Researcher: The target is a DUF1905 domain-containing protein from Bacteroidota, and the design is an 82-residue minibinder.

Target sequence: MSKPIIDKTLLVEKFPGKGGWTYVVIEAATPDSSKPFGWRKVRGTIDHYQLDHYKLMPMGNGKLFLPLKAAIRKAIGKKEGDKVHVILFEDDSTFIVPKDIQACLDDFPKAKSFFESMTESNQKYYVDWIQEAKTMETTVKRINEMIDKLMEGKKMYD

Starting design: GEEERRAAIREEFRDASTFVINLARDGEFEEEDDVQPMIDFLERLGYAKAGDDEALLGLIEEAVAELRAVAREKVAERRRRQ

How does the design sit on the target?

Modeller: Mostly through helix 1. Binder Ile9, Glu12 and Phe13 gather around the target's Pro36–Phe37 loop, Asp15 forms a salt bridge with target Lys55 and hydrogen bonds with target Ser121, and Phe19 lies against target Trp39, Tyr54, Lys55, Met57 and Pro67. From helix 2, binder Phe41 covers target Trp21, Met57, Pro58 and Phe65. All structures here are predicted, and every binding outcome comes from scoring their interfaces, not from measurement.

Researcher: With that design as the parent, what does Leu23Val do?

Modeller: Predicted affinity is about the same. In helix 1, Leu23 rests on target Pro67 and Lys69, while the shorter valine keeps Pro67 and meets target Trp21 instead of Lys69. One nonpolar contact seems to substitute for another. The parent stays.

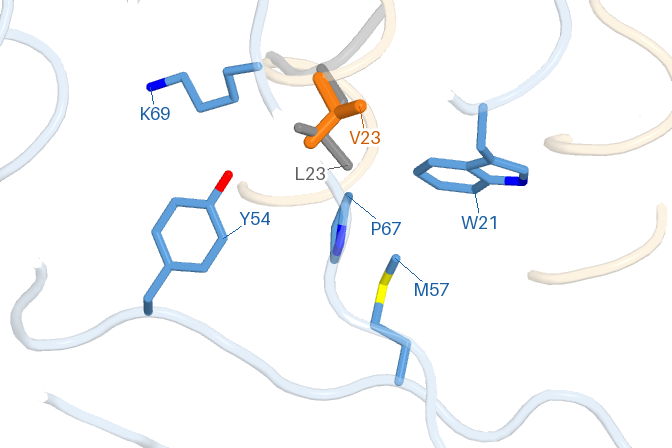
Leu23Val, with the old side chain gray, the new one orange and target residues, including Trp21, Pro67 and Lys69, blue. In every panel, a dashed line is a polar contact in that particular model; some don't hold up in repeat predictions, and the text doesn't count them.

Researcher: And Glu12Leu, Arg25Tyr, Phe29Arg and Glu30Gln together?

Modeller: That mutant is strongly disfavored by the calculation. In the parent, Glu12 leans on target Pro36 and Phe37, Arg25 on target Tyr157, and loop residue Phe29 grazes target Gly19. Glutamine cannot keep Glu30's salt bridge to target Lys18, which may contribute, but the mutant has no reliable placement to check.

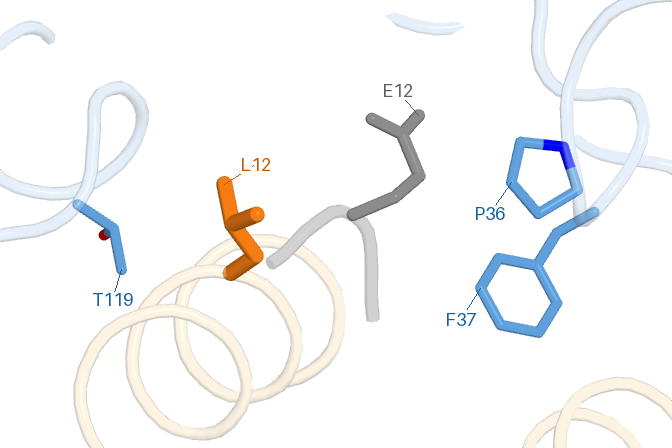
Glu12Leu near target Pro36 and Phe37, with the mutant laid onto the parent's pose.

Researcher: What about Ile9Leu?

Modeller: Computed binding hardly moves. Both isomers touch target Pro36 and Phe37 from helix 1, so this nonpolar patch appears indifferent to where the side chain branches. Ile9 is retained.

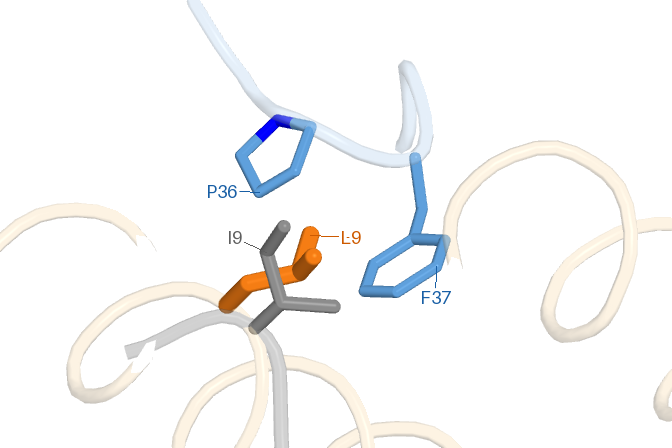
Ile9Leu beside target Pro36 and Phe37.

Researcher: How do Ile9Tyr, Glu12Tyr, Phe13Met and Asp15His fare?

Modeller: The mutant is expected to be a much weaker binder. It changes three helix 1 side chains around target Phe37 and removes the carboxylate paired with target Lys55. Crowding and the lost charge are both plausible causes, though the new binding geometry is uncertain.

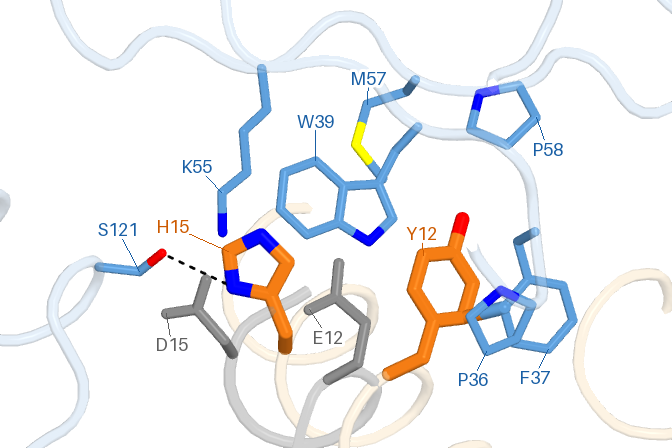
Asp15His and Glu12Tyr with target Pro36, Phe37, Lys55 and Ser121.

Researcher: Take Ile9Gly, Leu23Glu, Asp34Phe and Phe41Met.

Modeller: This combination is inferior by the score. Glycine removes the side chain that met target Pro36 and Phe37, glutamate brings charge to a spot beside target Pro67, and methionine replaces the ring on target Trp21 and Phe65. Asp34 only brushes target Lys18 and Gly19. Poorer nonpolar packing is a reasonable guess, with no dependable pose to confirm it.

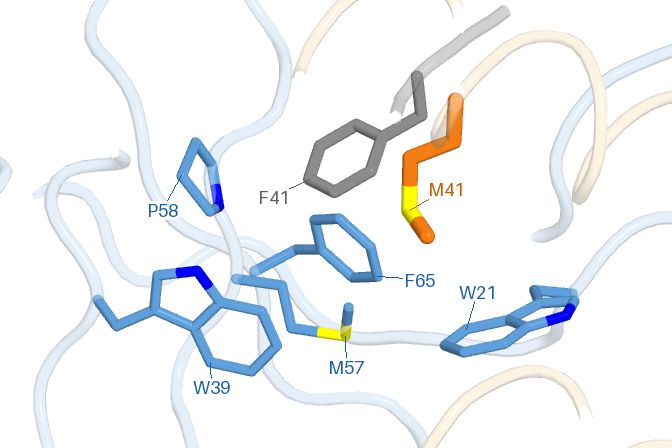
Phe41Met among target Trp21, Met57, Pro58 and Phe65.

Researcher: What happens with Glu12Tyr, Arg14Tyr, Phe41Ala and Lys49Val?

Modeller: Predicted affinity is far lower. The parent's Glu12 and Lys49 lie on the target's Pro36–Phe37 loop, with Lys49 hydrogen bonding to its backbone, and Arg14 rests on target Thr119. Valine's side chain cannot make that bond, and alanine cannot fill the space of Phe41. The mutant's placement is unresolved, and no single substitution can be blamed.

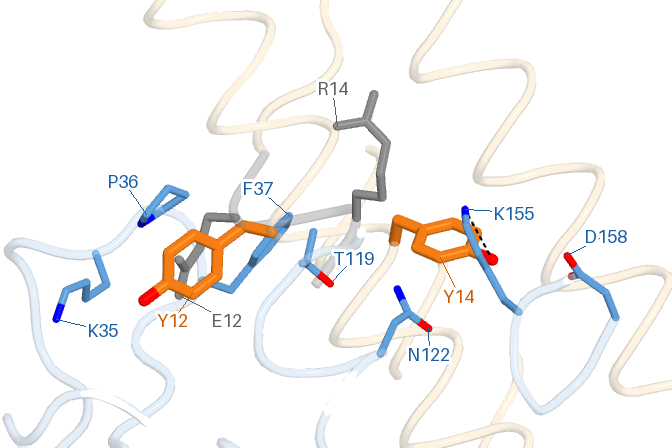
Glu12Tyr and Arg14Tyr near target Pro36, Phe37 and Thr119.

Researcher: And Ser17Val, Phe19Tyr, Glu28Asp and Phe41Ile?

Modeller: They come out about level by the score. Tyr19 gives up target Tyr54 and Pro67 but gains hydrogen bonds to the target's Lys55 backbone and, through its own backbone, to target Tyr125. Ile41 keeps the old contacts except target Pro58, while positions 17 and 28 hardly engage. Binder Asp26 also gains a salt bridge to target Arg73, so gains may offset losses. None of these substitutions is kept.

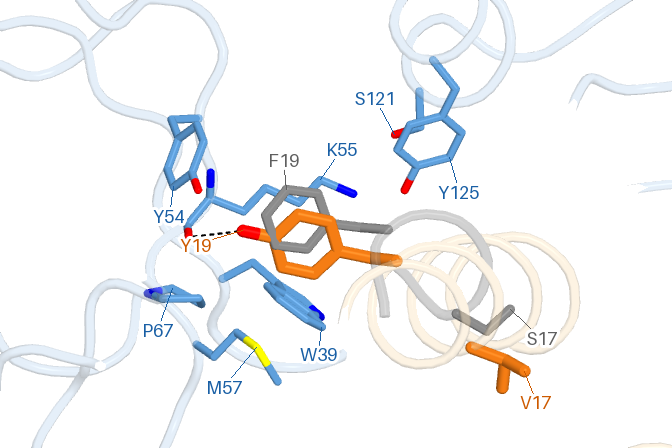
Phe19Tyr and Ser17Val with target Trp39, Lys55, Met57 and Tyr125.

Researcher: What comes of Asp15Ser, Thr18Asn, Leu23Tyr and Asp26Tyr?

Modeller: Computed binding goes down sharply. Along the parent's helix 1, Thr18 meets target Ser121 and Asn122, Leu23 meets target Pro67 and Lys69, and Asp26 skims target Lys69 and Ala70. No trustworthy pose emerges for the mutant. Losing Asp15's salt bridge is again a suspect, though again it is not isolated.

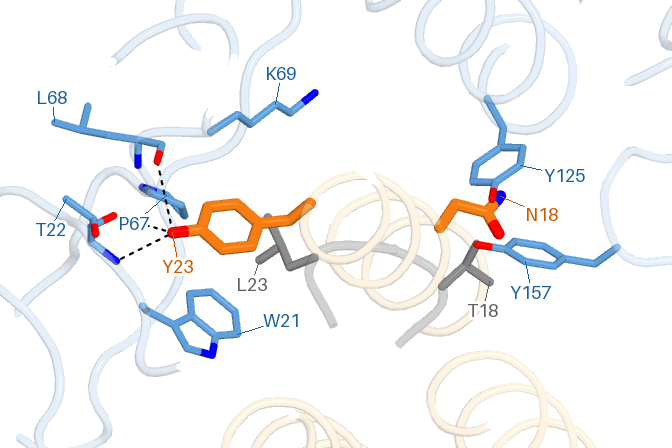
Leu23Tyr and Thr18Asn with target Trp21, Pro67, Lys69 and Tyr125.

Researcher: How about Phe19His, Val20Trp, Glu30Ser and Arg44Tyr?

Modeller: The calculation heavily disfavors them. Histidine makes Phe19's broad contact more polar, and serine forfeits the salt bridge to target Lys18. Val20 and Arg44, lightly touching target Trp21 and Pro58 respectively, become bulky aromatics. Where those rings would settle cannot be predicted with confidence.

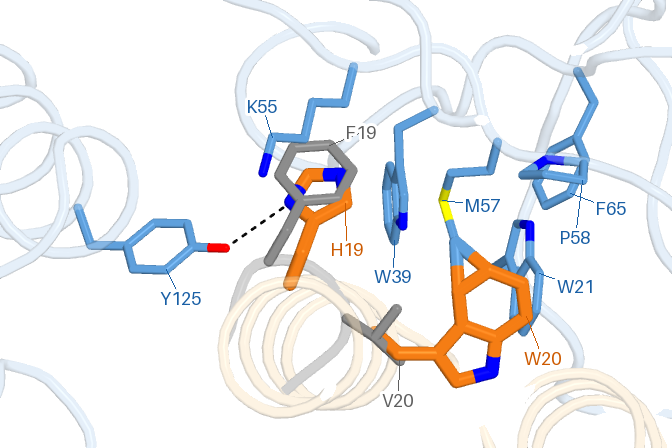
Phe19His and Val20Trp among target Trp21, Trp39, Lys55 and Met57.

Researcher: What does Phe19Lys do alone?

Modeller: It is expected to give a weaker binder. Lysine still lies along target Trp39 and hydrogen bonds to target Tyr125, but it abandons target Tyr54, Met57 and Pro67 and puts positive charge near target Lys55. Lost packing and repulsion probably outweigh the new bond.

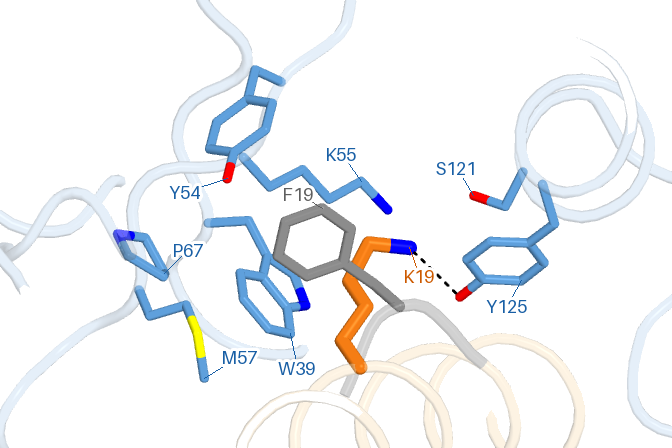
Phe19Lys with target Trp39, Lys55, Met57 and Tyr125.

Researcher: And Val20Thr?

Modeller: Predicted affinity is lower. This helix 1 valine only grazes target Trp21 and Met57. Threonine sits more fully against Trp21, as does binder Leu23, while Phe19 loses touch with target Lys55. A hydroxyl may be costly in these nonpolar surroundings, even with the added contact.

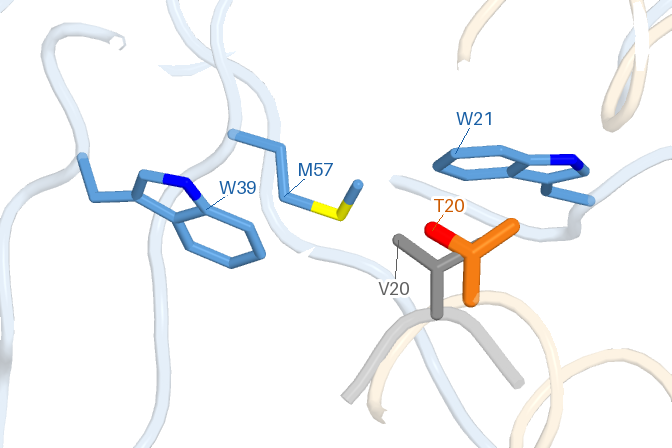
Val20Thr beside target Trp21, Trp39 and Met57.

Researcher: How does Asn22Arg compare?

Modeller: It is inferior by the score. Asn22, late in helix 1, rests against target Tyr125 and Tyr157. Arginine keeps both but also reaches target Lys69, and the meeting of like charges is the likely penalty.

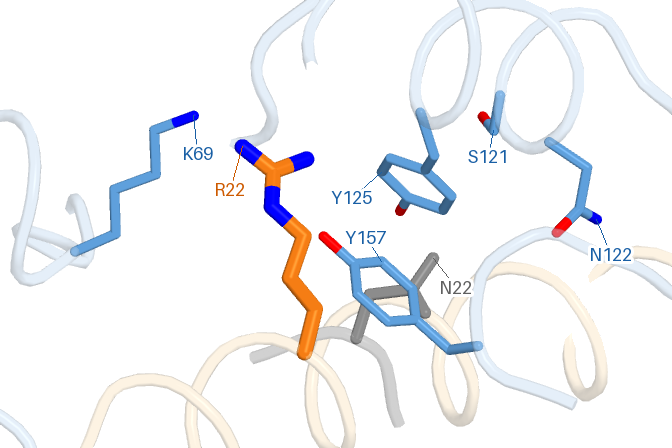
Asn22Arg near target Lys69, Tyr125 and Tyr157.

Researcher: What about Ala16Asn?

Modeller: Computed binding goes up sharply, and this mutant becomes the parent. Both residues touch target Trp39 from helix 1, and the only addition elsewhere is binder Glu66 approaching the like-charged target Asp158. These contacts do not explain the gain.

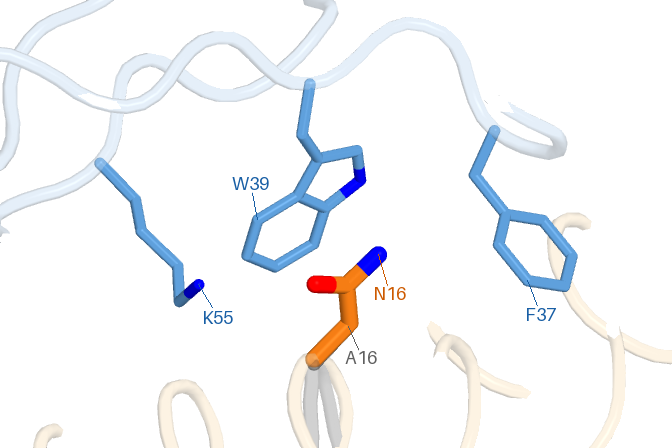
Ala16Asn with target Phe37, Trp39 and Lys55.

Researcher: On that parent, what does Thr18Asp do?

Modeller: It is favored by the calculation and is carried forward. Threonine hydrogen bonds to target Thr119 and touches target Ser121 and Asn122. Aspartate lets go of Ser121 but bonds to both Thr119 and Asn122. Its carboxylate can accept hydrogen bonds at either oxygen, which probably suits this polar patch.

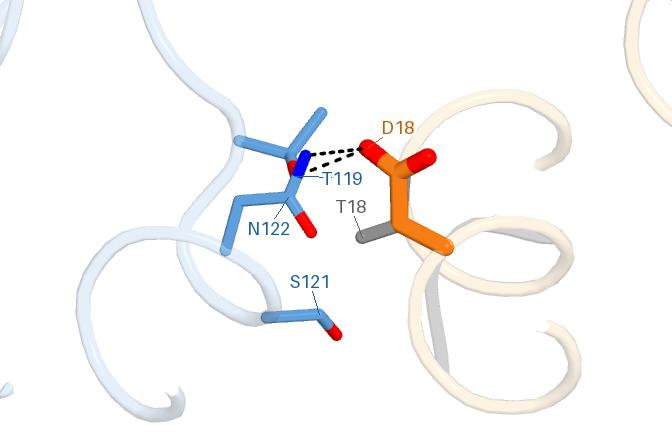
Thr18Asp beside target Thr119, Ser121 and Asn122.

Researcher: And Gly27Glu, Asp33Ser, Leu45Gln and Lys49Leu?

Modeller: Predicted affinity is higher, so all four enter the parent. Where loop residue Gly27 had no steady contact, glutamate forms a salt bridge with target Arg73 and a hydrogen bond to the target's Ala70 backbone. In helix 2, Gln45 keeps target Phe37 and exchanges packing against target Trp39 for a hydrogen bond. Leu49 trades lysine's bond to the target's Pro36 backbone for nonpolar contact there, and position 33 stays out of the interface. Binder Asn16 now also bonds to target Lys55. The credit cannot be divided among the substitutions.

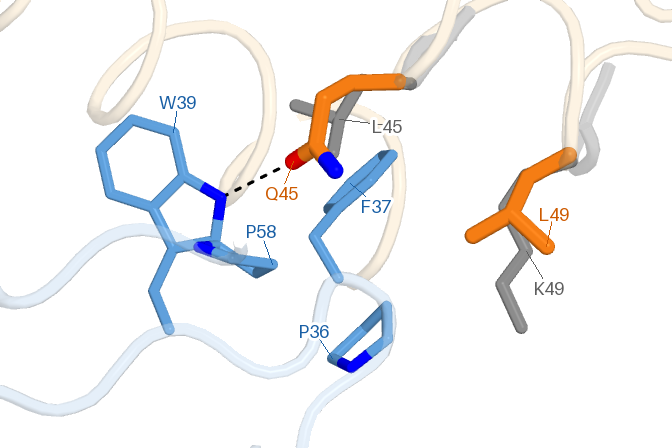
Leu45Gln and Lys49Leu with target Pro36, Phe37 and Trp39.

Researcher: What follows from Glu12Leu, Arg14Ser, Glu30Tyr and Met38Asp?

Modeller: The mutant is far inferior by the score. Leu12 loses target Phe37, Tyr30 loses the salt bridge to target Lys18, and Ser14 bonds to target Asn122 in place of the target's Ser117 backbone. Asp38 hydrogen bonds to target Trp21 but sets a charge against a ring that methionine had covered. Binder Phe19 also leaves target Trp39. The new bonds apparently cannot repay these losses.

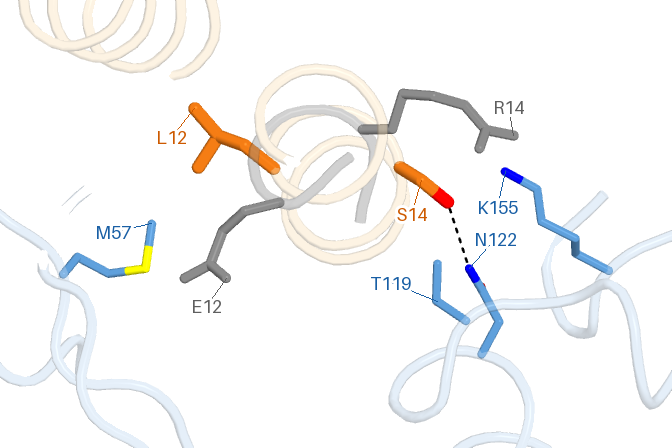
Glu12Leu and Arg14Ser with target Thr119 and Asn122, the parent laid onto the mutant's pose.

Researcher: How does Phe13Tyr fare?

Modeller: The calculation has no real preference. Either ring lies against target Phe37 from helix 1, and the hydroxyl adds no new contact. The parent keeps Phe13.

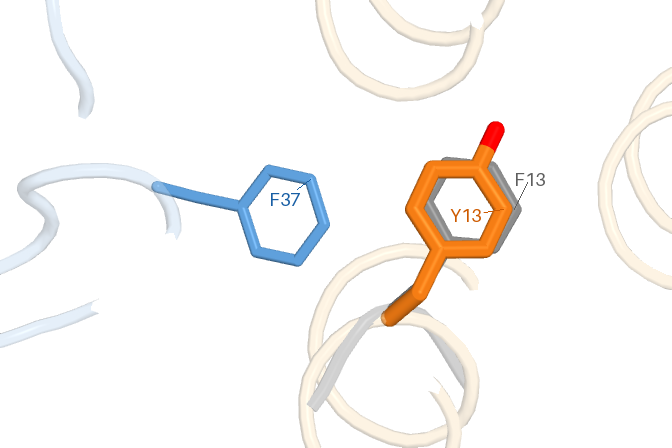
Phe13Tyr beside target Phe37.

Researcher: Consider Asn16Ala, Asn22Asp, Arg25Glu and Phe41Ile.

Modeller: Computed binding goes down a long way. Ala16 loses the hydrogen bond to target Lys55, Asp22 loses one to target Asn122, and Glu25 leaves target Tyr125. Ile41 keeps target Met57 and picks up Phe65, but releases target Trp21, Trp39 and Pro58. Given the large effect of Ala16Asn alone, reversing it probably accounts for part of the drop.

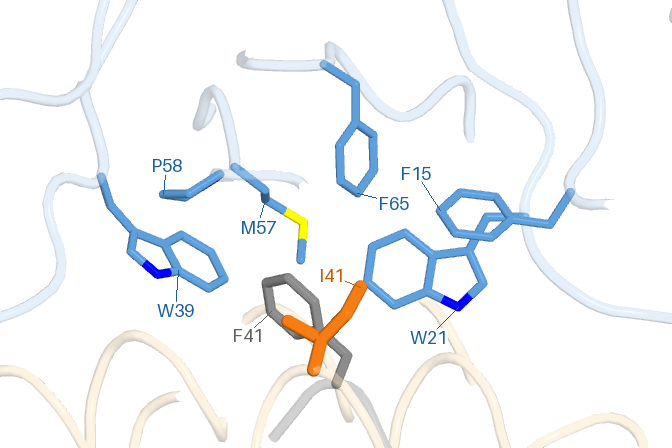
Phe41Ile among target Trp21, Trp39, Met57, Pro58 and Phe65.

Researcher: And Asn16Ala, Phe19Trp, Arg25Asn and Phe41Ile?

Modeller: That mutant is expected to be a weaker binder. Ala16 again lacks the bond to target Lys55. Trp19 reaches target Ser121 but leaves Met57 and Pro67, Asn25 loses target Tyr125, and Ile41 trades target Trp39 and Pro58 for Phe65. Binder Asp26 gains a bond to target Tyr157, seemingly too little to compensate. With Asn16 also gone, tryptophan itself cannot be judged.

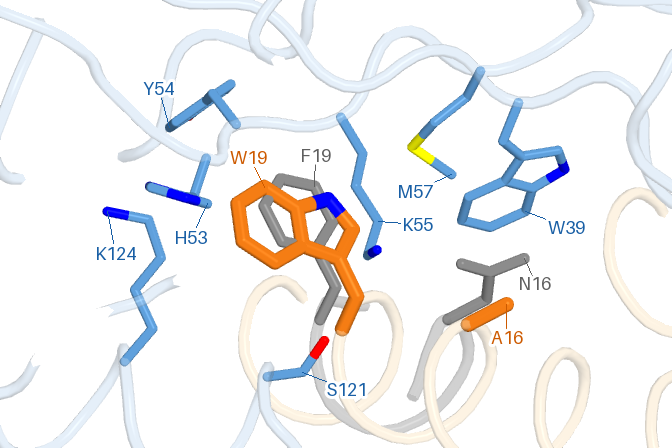
Phe19Trp and Asn16Ala with target Trp39, Tyr54, Lys55 and Ser121.

Researcher: Which design ranks highest overall?

Modeller: The one carrying Ala16Asn, Thr18Asp, Gly27Glu, Asp33Ser, Leu45Gln and Lys49Leu. Its predicted affinity is far higher than the starting design's, and its interface is modelled with confidence.

Final design: GEEERRAAIREEFRDNSDFVINLARDEEFEEESDVQPMIDFLERQGYALAGDDEALLGLIEEAVAELRAVAREKVAERRRRQ

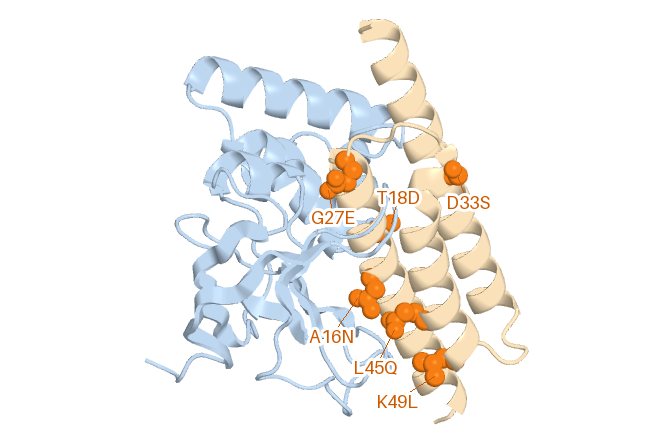
The whole final complex, target pale blue and binder pale orange, with side chains that differ from the start as orange spheres.

Researcher: So what does this target want from a binder?

Modeller: The predictions favor a nonpolar center with well-matched polar groups around it. Binder Phe19 and Phe41 cover the target surface around Trp21, Trp39 and Met57, supported by Val20, Leu23 and Met38. Ile9, Phe13 and Leu49 cover the target's Pro36–Phe37 loop. Leucine at 9, tyrosine at 13 and valine at 23 are each tolerated.

Among the binder's polar residues, asparagine at 16 and aspartate at 18 have the clearest support, since each is favored on its own. Glu27, Gln45 and Leu49 are supported only as part of a group. The predictions also lean toward keeping acids at 15 and 30, facing target Lys55 and Lys18, although that evidence comes from combined substitutions.

They disfavor lysine at 19 and arginine at 22, both near target lysines, and threonine at 20 beside target Trp21. Avoid giving up the central nonpolar packing merely to add a hydrogen bond.